# Minibinder mutations against a DUF6265 family protein

The target was a DUF6265 family protein from Taibaiella.

Target sequence: MKRQLTLCSGIAALLLCSSWLPGKPDPMAKVSWLTGTWESKTSRGSLFEEWLRLNDSTLAGRSYVLHGKDTMVLETIRLCREDREWYYIPVVKDQNEGKPVKFRMINTEGEALVFENPEHDFPQVITYRKTGKDALIAEISGKAKGNARKETFPMKRIAGN

Starting binder sequence: QEEEEEEDEEWFRRILRRAFAALVQESGEKYTDELEDEFEKFLEEQFKKHKGDFTPDVLFNMLQALFEMYLKRR

Predicted complex (target, then binder):
């Protein structure tokens, strides 16, 4: 029977109390710039995306919209380092055949994080392109039966550490 | 101005499309052309219903309607 996928709890933040000595490499250095809360804002409303460091190998992400005191979560994600590779892993609730959808990082240079799963229906590519210290463009893209598709979300950091 | 309204509409469309892709992914269902056609029809009905009223309340209502429509499929 199906349980929602087990994911790293937000409480795992207590495990992030460890400190590095000065000069020691941060194992999260490639992705740490993504942490914080990002907003794609218009005069008519906003899309938010929040990334939190859970431990030395995992960021937890979620996208949402706000309406008054209500939060409508659109997507929950883990960004995980396994065997020196980075994976973007959307949380899957009801369909757990033992195979989570994973997007493997394929761009290791520059200020873009690019994750790919060519066998996924849509999207096949997820991109976070840093365009400034407090600015990024998020993108989902791919092909649906031969037709190219892309959705982009320019975002600015609003709150974060 | 007319250009601002078109930009607001396109932004709403992008949000709703992203939310729909996430719903399909979470369900494990295949993202087929038929499913996308159904979603695009839903979008057009929502925009017709609200007649270019691009407010946070309308976006929230459209997202709620999207979740309800998708959940009723199965």
């Amino acid at each position: 029977m199906k349980r929602q996928l087990t994911l790293c709890s937000g409480i795992a933040a207590l495990l992030l109390c460890s400190s590095w000595l000065p000069g020691k490499p941060d194992p999260m250095a490639k992705v740490s710039w993504l942490t914080g809360t990002w907003e794609s804002k218009t005069s008519r409303g906003s899309l938010f995306e929040e990334w939190l460091r859970l431990n030395d190998s995992t960021l937890a992400g979620r996208s949402y919209v706000l309406h008054g005191k209500d939060t409508m979560v659109l997507e929950t994600i883990r960004l995980c380092r396994e065997d020196r590779e980075w994976y973007y892993i959307p949380v899957v609730k009801d369909q757990n055949e033992g195979k989570p959808v994973k997007f493997r990082m394929i761009n290791t240079e520059g200020e873009a994080l690019v994750f790919e799963n060519p066998e996924h229906d849509f999207p096949q590519v997820i991109t976070y392109r840093k365009t400034g210290k407090d600015a990024l463009i998020a993108e989902i893209s791919g092909k649906a039966k031969g037709n190219a598709r892309k959705e982009t979300f320019p975002m600015k950091r609003i709150a974060g550490n | 101005q007319e250009e601002e309204e078109e930009e607001d509409e396109e932004w709403f469309r992008r949000i709703l499309r992203r939310a729909f892709a996430a719903l399909v992914q979470e369900s494990g269902e295949k993202y087929t052309d038929e499913l996308e056609d159904e979603f695009e029809k839903f979008l057009e009905e929502q925009f017709k219903k609200h007649k270019g009223d691009f407010t946070p309340d309308v976006l929230f209502n459209m997202l709620q309607a999207l979740f309800e429509m998708y959940l009723k499929r199965r």

All structures and binding outcomes here are computational predictions, and none was measured in an assay.

## Helix 1 and helix 3

The first trial made Asp8Ser/Trp11Phe in the binder's helix 1. Asp8 had formed a salt bridge with target Arg44, and Trp11 had lain against target Thr42, Gly45, Ser46 and Leu47. The pair ranked higher and became the parent sequence, the base for further mutations. Ser8 still touched Arg44, without the salt bridge, while Phe11 traded Leu47 for target Ser40. The smaller ring may have suited these short strand residues, though neither mutation was tried alone.

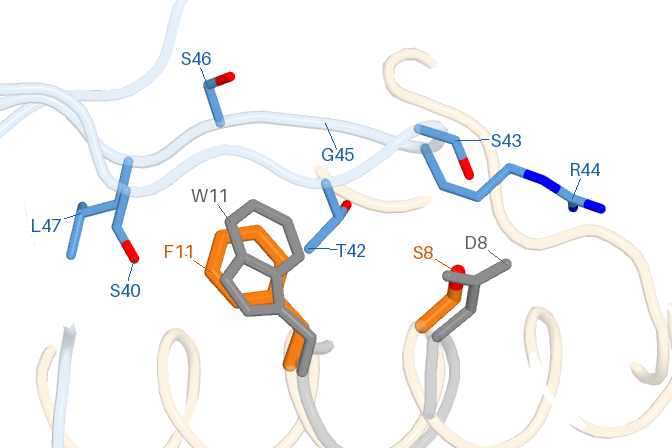
Trp11Phe and Asp8Ser near target Ser40 and Thr42 through Leu47, with old side chains gray, new ones orange and target residues blue. Each close-up shows one of several predicted models, with close polar atoms joined by dashes; the text counts only contacts that most of the models share.

Trial 2 introduced Phe54Tyr/Phe60Trp. Phe54, in the loop before helix 3, had hydrogen-bonded through its backbone to target Arg44, and Phe60 had rested on target His67 and Met72. Predicted binding was stronger, and both mutations were carried forward. Tyr54 kept the backbone bond, while Trp60 also reached target Val65, Leu66, Asp70 and Thr71. Broader coverage by the indole is a plausible explanation, although Tyr54 may have contributed.

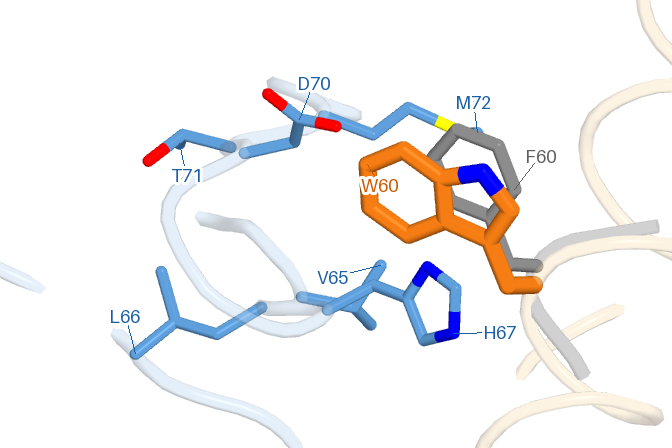
Phe60Trp beside target Val65, Leu66, His67, Asp70, Thr71 and Met72.

In trial 3, Ile15Met replaced a helix 1 side chain that sat against target Leu47. It ranked far lower and was dropped. Met15 still met Leu47, but binder Phe11 lost target Ser40 and Ser46, and binder Arg18 no longer packed against target Glu75. A longer, unbranched chain may have unsettled its neighbors.

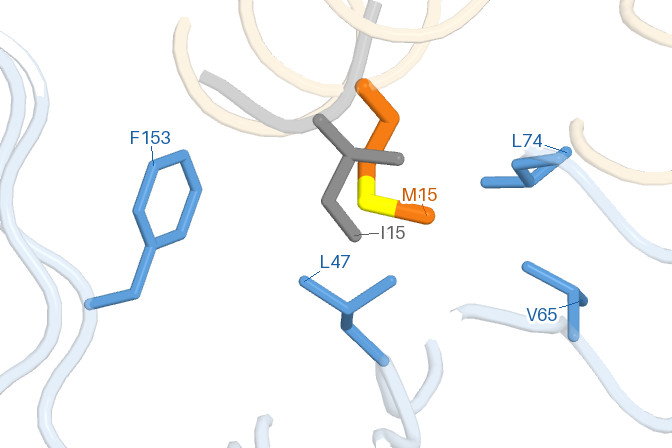
Ile15Met with target Leu47, Val65, Leu74 and Phe153.

Trial 4 combined Arg14Phe/Gln64Arg. In helix 1, Arg14 had hydrogen-bonded to the backbone of target Thr152 and leaned on target Phe153; in helix 3, Gln64 had only grazed target Met72. The variant underperformed badly in silico and could not be placed reliably on the target. Phenylalanine cannot supply that hydrogen bond, which suggests a cause, but Arg64 could also have been responsible.

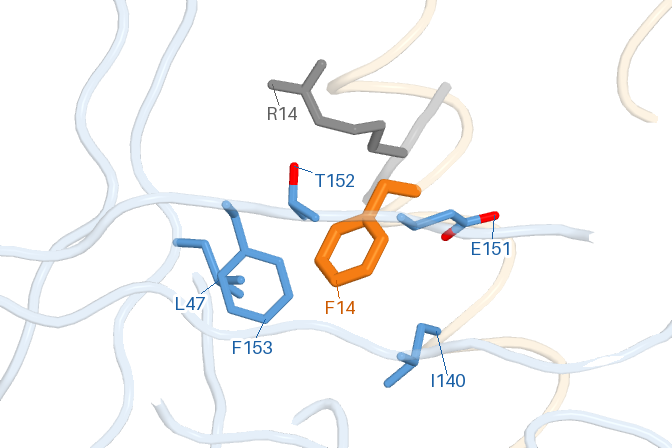
Arg14Phe near target Glu151, Thr152 and Phe153.

Arg17His/Leu63Met followed in trial 5. Arg17, in helix 1, had lain against target Glu151, close to the like charge of target Arg149. Leu63, in helix 3, had nestled among target Val65, Met72 and Leu74. Predicted binding was much weaker, with no dependable bound arrangement. Either a shorter, largely neutral histidine beside Glu151 or a more flexible chain in the hydrophobic patch might account for this.

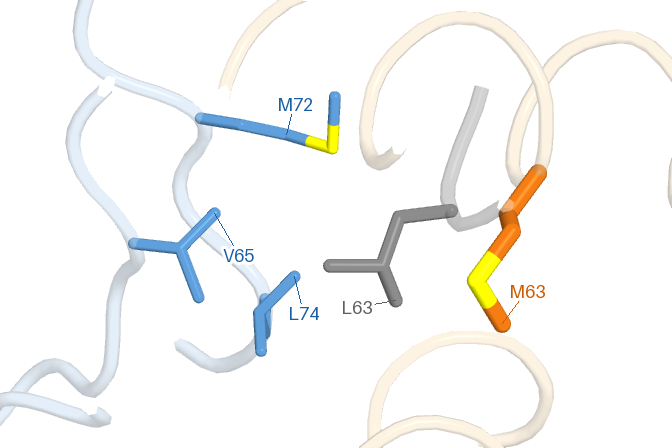
Leu63Met, overlaid on the parent pose, with target Val65, Met72 and Leu74.

## The target surface from Lys145 to Glu151

Trial 6 tested Asp33Thr in helix 2, where the aspartate had touched target Lys145. The mutation was expected to reduce affinity and was not kept. Thr33 only brushed the lysine. Removing a negative charge near Lys145 may have mattered, even though no salt bridge had been modelled there.

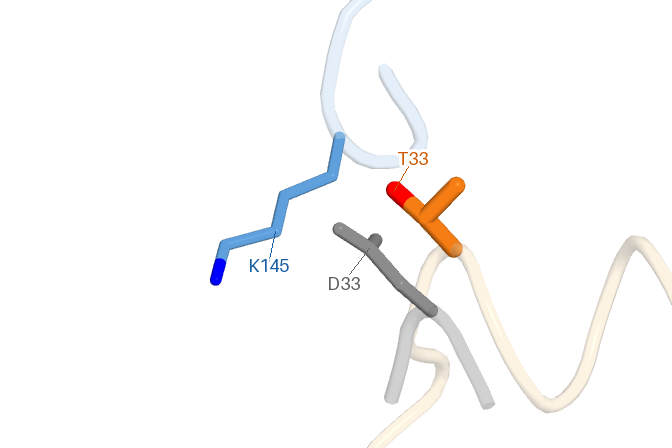
Asp33Thr beside target Lys145.

In trial 7, Arg17Glu alone reversed the charge of the binder residue lying against target Glu151 and near target Arg149. It ranked far below the parent sequence, and its position on the target became uncertain. An acid might have been expected to suit Arg149, so the result suggested that complementing Glu151 mattered more.

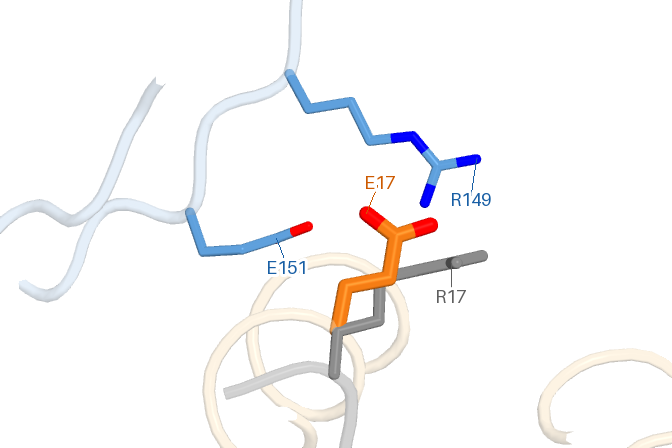
Arg17Glu, overlaid on the parent pose, with target Arg149 and Glu151.

Trial 8 made Arg17Asp/Lys30Thr, changing that same neighbor of target Glu151 along with a loop lysine that had just skimmed target Asp121. Predicted binding fell steeply, and no trustworthy complex emerged. Thr30 could not be judged separately, but the histidine, glutamate and aspartate variants were all consistent with a need for a long, positive side chain at binder position 17.

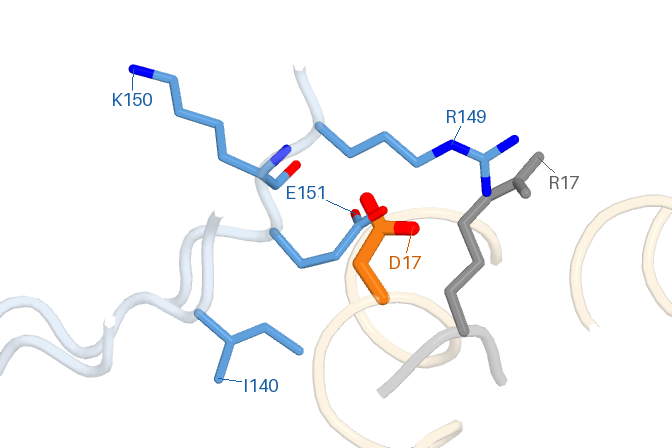
Arg17Asp, overlaid on the parent pose, near target Ile140, Arg149, Lys150 and Glu151.

Glu36Val, in trial 9, changed a helix 2 residue that had touched target Lys145 and formed a salt bridge with target Arg149. It outperformed the parent sequence in silico and replaced it. Val36 kept the Lys145 contact without the bridge, and binder Tyr31 regained its packing against target Phe122. An exposed salt bridge can be worth little, and valine may have helped the nearby loop settle.

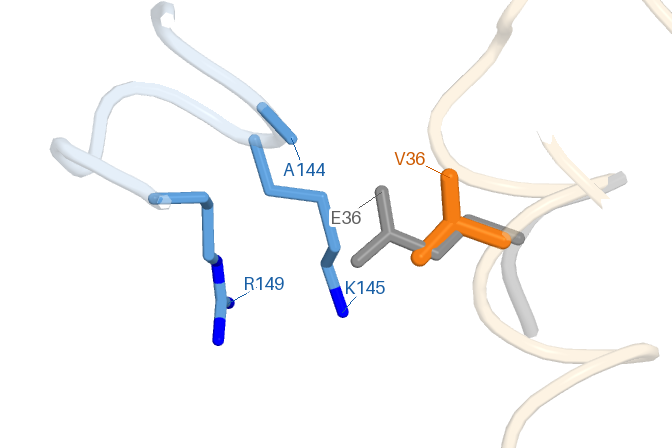
Glu36Val with target Ala144, Lys145 and Arg149.

## Around the target's Arg44 and His120 loops

Trial 10 paired Ala21Gly/Tyr54Phe. Ala21, in helix 1, had rested on target Phe122, and Tyr54 had made the backbone hydrogen bond to target Arg44. This variant ranked lower, so the parent sequence stood. Phe54 touched Arg44 without that bond, and Gly21 made no lasting contact. Binder Arg17, Arg18 and Gln25 also lost their packing against target Glu151, Ile140 and His120, respectively. Glycine may have loosened the helix, although the reversion at position 54 could share the blame.

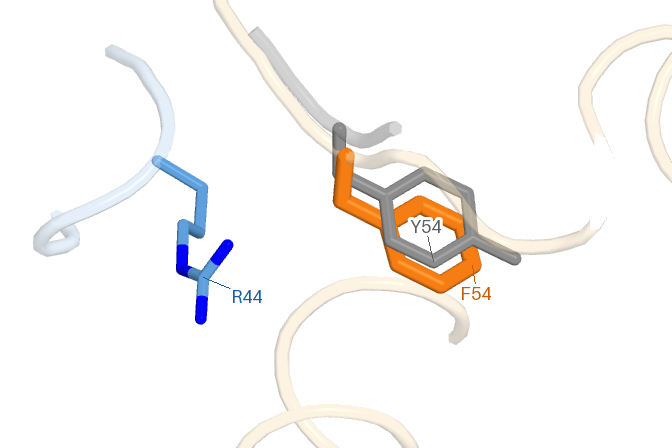
Tyr54Phe beside target Arg44.

Trial 11 brought Ile15Val/Gln25Arg into helix 1. Ile15 had contacted target Leu47, while Gln25 had lain against target Pro90 and His120, hydrogen-bonding to the latter. Predicted binding was about the same, and neither mutation was adopted. Val15 only skirted target Leu47, Leu74 and Phe153. Arg25 lost the hydrogen bond but formed a salt bridge with target Glu75 and reached target Val101 and Phe103. The gains and losses may have cancelled.

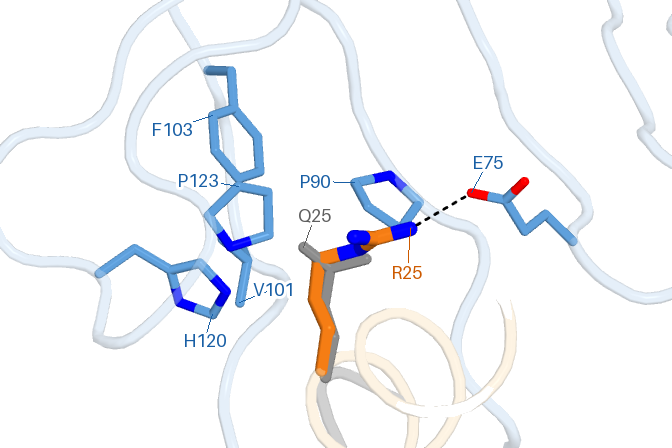
Gln25Arg among target Glu75, Pro90, Val101, Phe103 and His120.

In trial 12, Leu59Asn altered a helix 3 residue that had made only glancing contact with target Ser46 and Val65. It was expected to reduce affinity greatly, and the binder could not be placed with confidence. Such light contacts did not explain the loss. The leucine may have supported the binder's own hydrophobic core, where a polar amide would be costly.

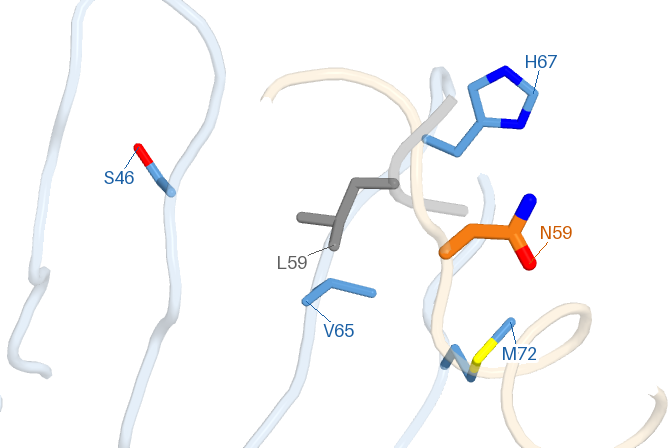
Leu59Asn, overlaid on the parent pose, near target Ser46, Val65, His67 and Met72.

Trial 13 changed residues on either side of target Arg44 with Ser8Val/Tyr54Arg. Ser8 had touched that arginine, and Tyr54 had bonded to it through the backbone. The variant ranked about level with the parent sequence, which was retained. Both interactions survived, suggesting some latitude at these positions, as would be expected where a bond uses the main chain.

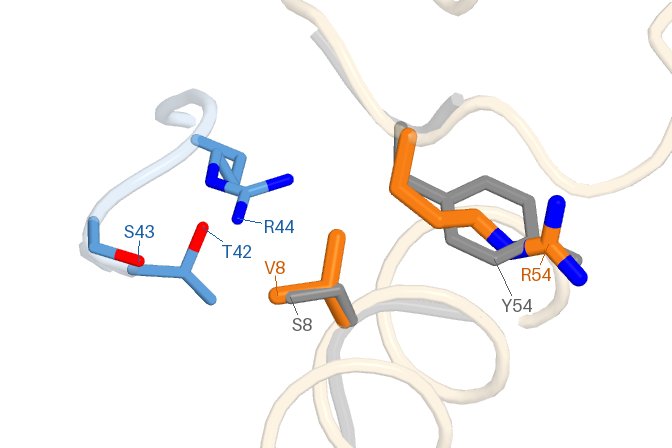
Ser8Val and Tyr54Arg near target Thr42, Ser43 and Arg44.

## Helix 2 and the contacts along the target's strands

Trial 14 tried Lys48Glu at a helix 2 position with no persistent target contact. Predicted binding was essentially unchanged, and the lysine stayed. Glu48 was likewise clear of the target, which probably explains the tolerance. A salt bridge appeared between binder Glu40 and target Arg149, with no evident benefit.

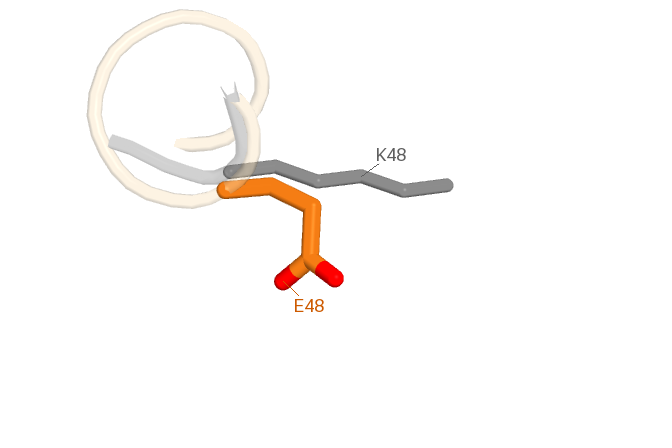
Lys48Glu, with no target residue close enough to be drawn.

Trial 15 isolated Ile15Val, shortening the side chain that met target Leu47. It performed about as well as the parent sequence in silico and was not carried forward. Val15 kept the contact, and binder Phe11 now reached Leu47 too. Set beside the methionine result, this suggested a preference for a compact, beta-branched residue.

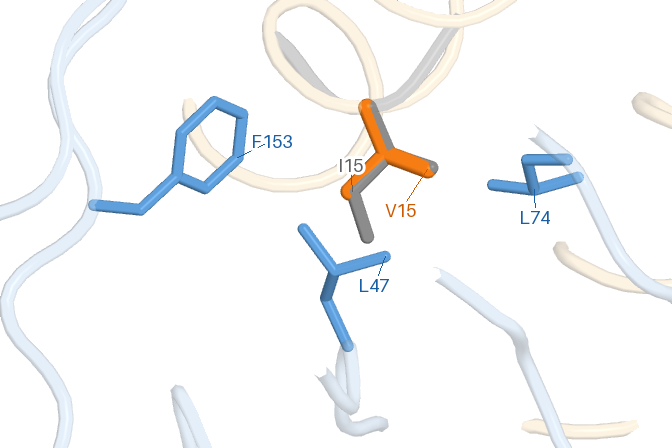
Ile15Val with target Leu47, Leu74 and Phe153.

Ala21Leu/Ala22Val, in trial 16, enlarged helix 1 alanines that had rested on target Phe122 and Glu75, respectively. Predicted binding was weaker, and the pair was set aside. Both new residues kept those partners, but binder Arg17, Arg18 and Gln25 lost the same packing as in trial 10. The added bulk, at either position or both, may have nudged the helix off the surface.

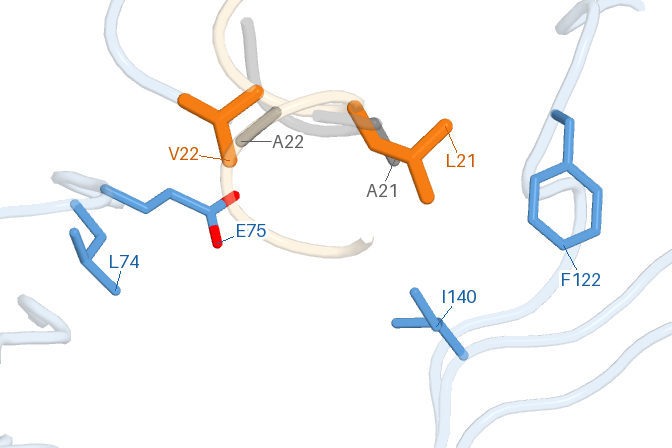
Ala21Leu and Ala22Val near target Leu74, Glu75, Phe122 and Ile140.

Trial 17 combined Gln25Arg/Phe67Arg. Gln25 had engaged target Pro90 and His120, and Phe67, in helix 3, had lain on target Met72. The variant ranked roughly even with the parent sequence and did not replace it. Arg25 again exchanged the His120 hydrogen bond for a salt bridge with target Glu75. Arg67 stayed against Met72 and hydrogen-bonded to the backbone of target Val73, so its aliphatic stem may have stood in for the ring.

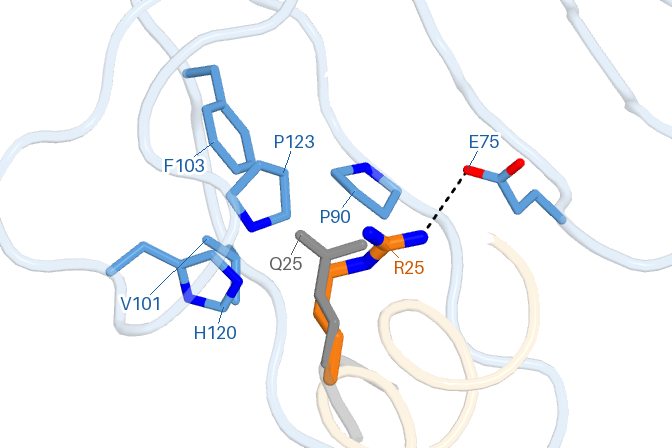
Gln25Arg with target Glu75, Pro90, Val101, Phe103 and His120.

## The whole interface

The best design was the one from trial 9, carrying Asp8Ser/Trp11Phe/Glu36Val/Phe54Tyr/Phe60Trp. It ranked far higher than the starting binder, and its interface was predicted with confidence.

Final binder sequence: QEEEEEESEEFFRRILRRAFAALVQESGEKYTDELVDEFEKFLEEQFKKHKGDYTPDVLWNMLQALFEMYLKRR

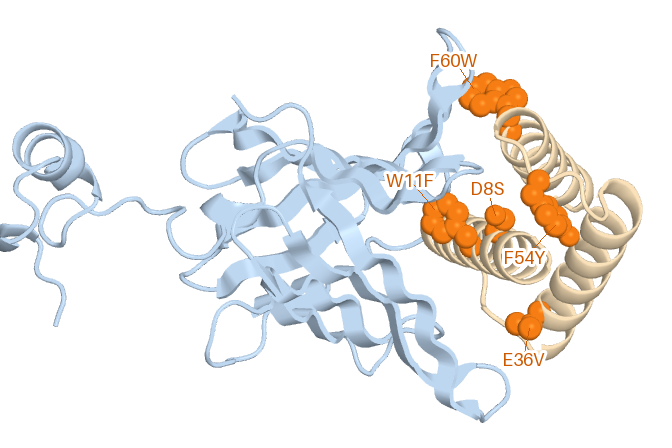
The final complex, with the target pale blue, the binder pale orange and the side chains that differ from the start shown as orange spheres.

Along binder helix 1, the predictions favored Phe11 over the target's Ser40 to Ser46 stretch and isoleucine or valine at position 15, against target Leu47. They also favored keeping the arginines: Arg17 formed a salt bridge with target Glu151, Arg14 bonded to the backbone of target Thr152, and Arg18, never mutated, bridged target Glu49 and Glu75. Alanine appeared to suit binder positions 21 and 22, though these were only changed in paired mutations.

In binder helix 3, the predictions favored a broad aromatic at position 60 and leucine at 63 over the target patch around Val65 and Met72, again on evidence from pairs, with Leu59 alongside. Beside target Lys145, they favored binder Asp33 and Val36. Binder positions 8, 25, 48, 54 and 67 appeared more forgiving.

The changes to avoid, by these predictions, were an acid at binder position 17, methionine at 15, asparagine at 59 and threonine at 33. Added salt bridges alone were a poor guide, since new ones brought no clear predicted gain and two of the improved variants had given one up.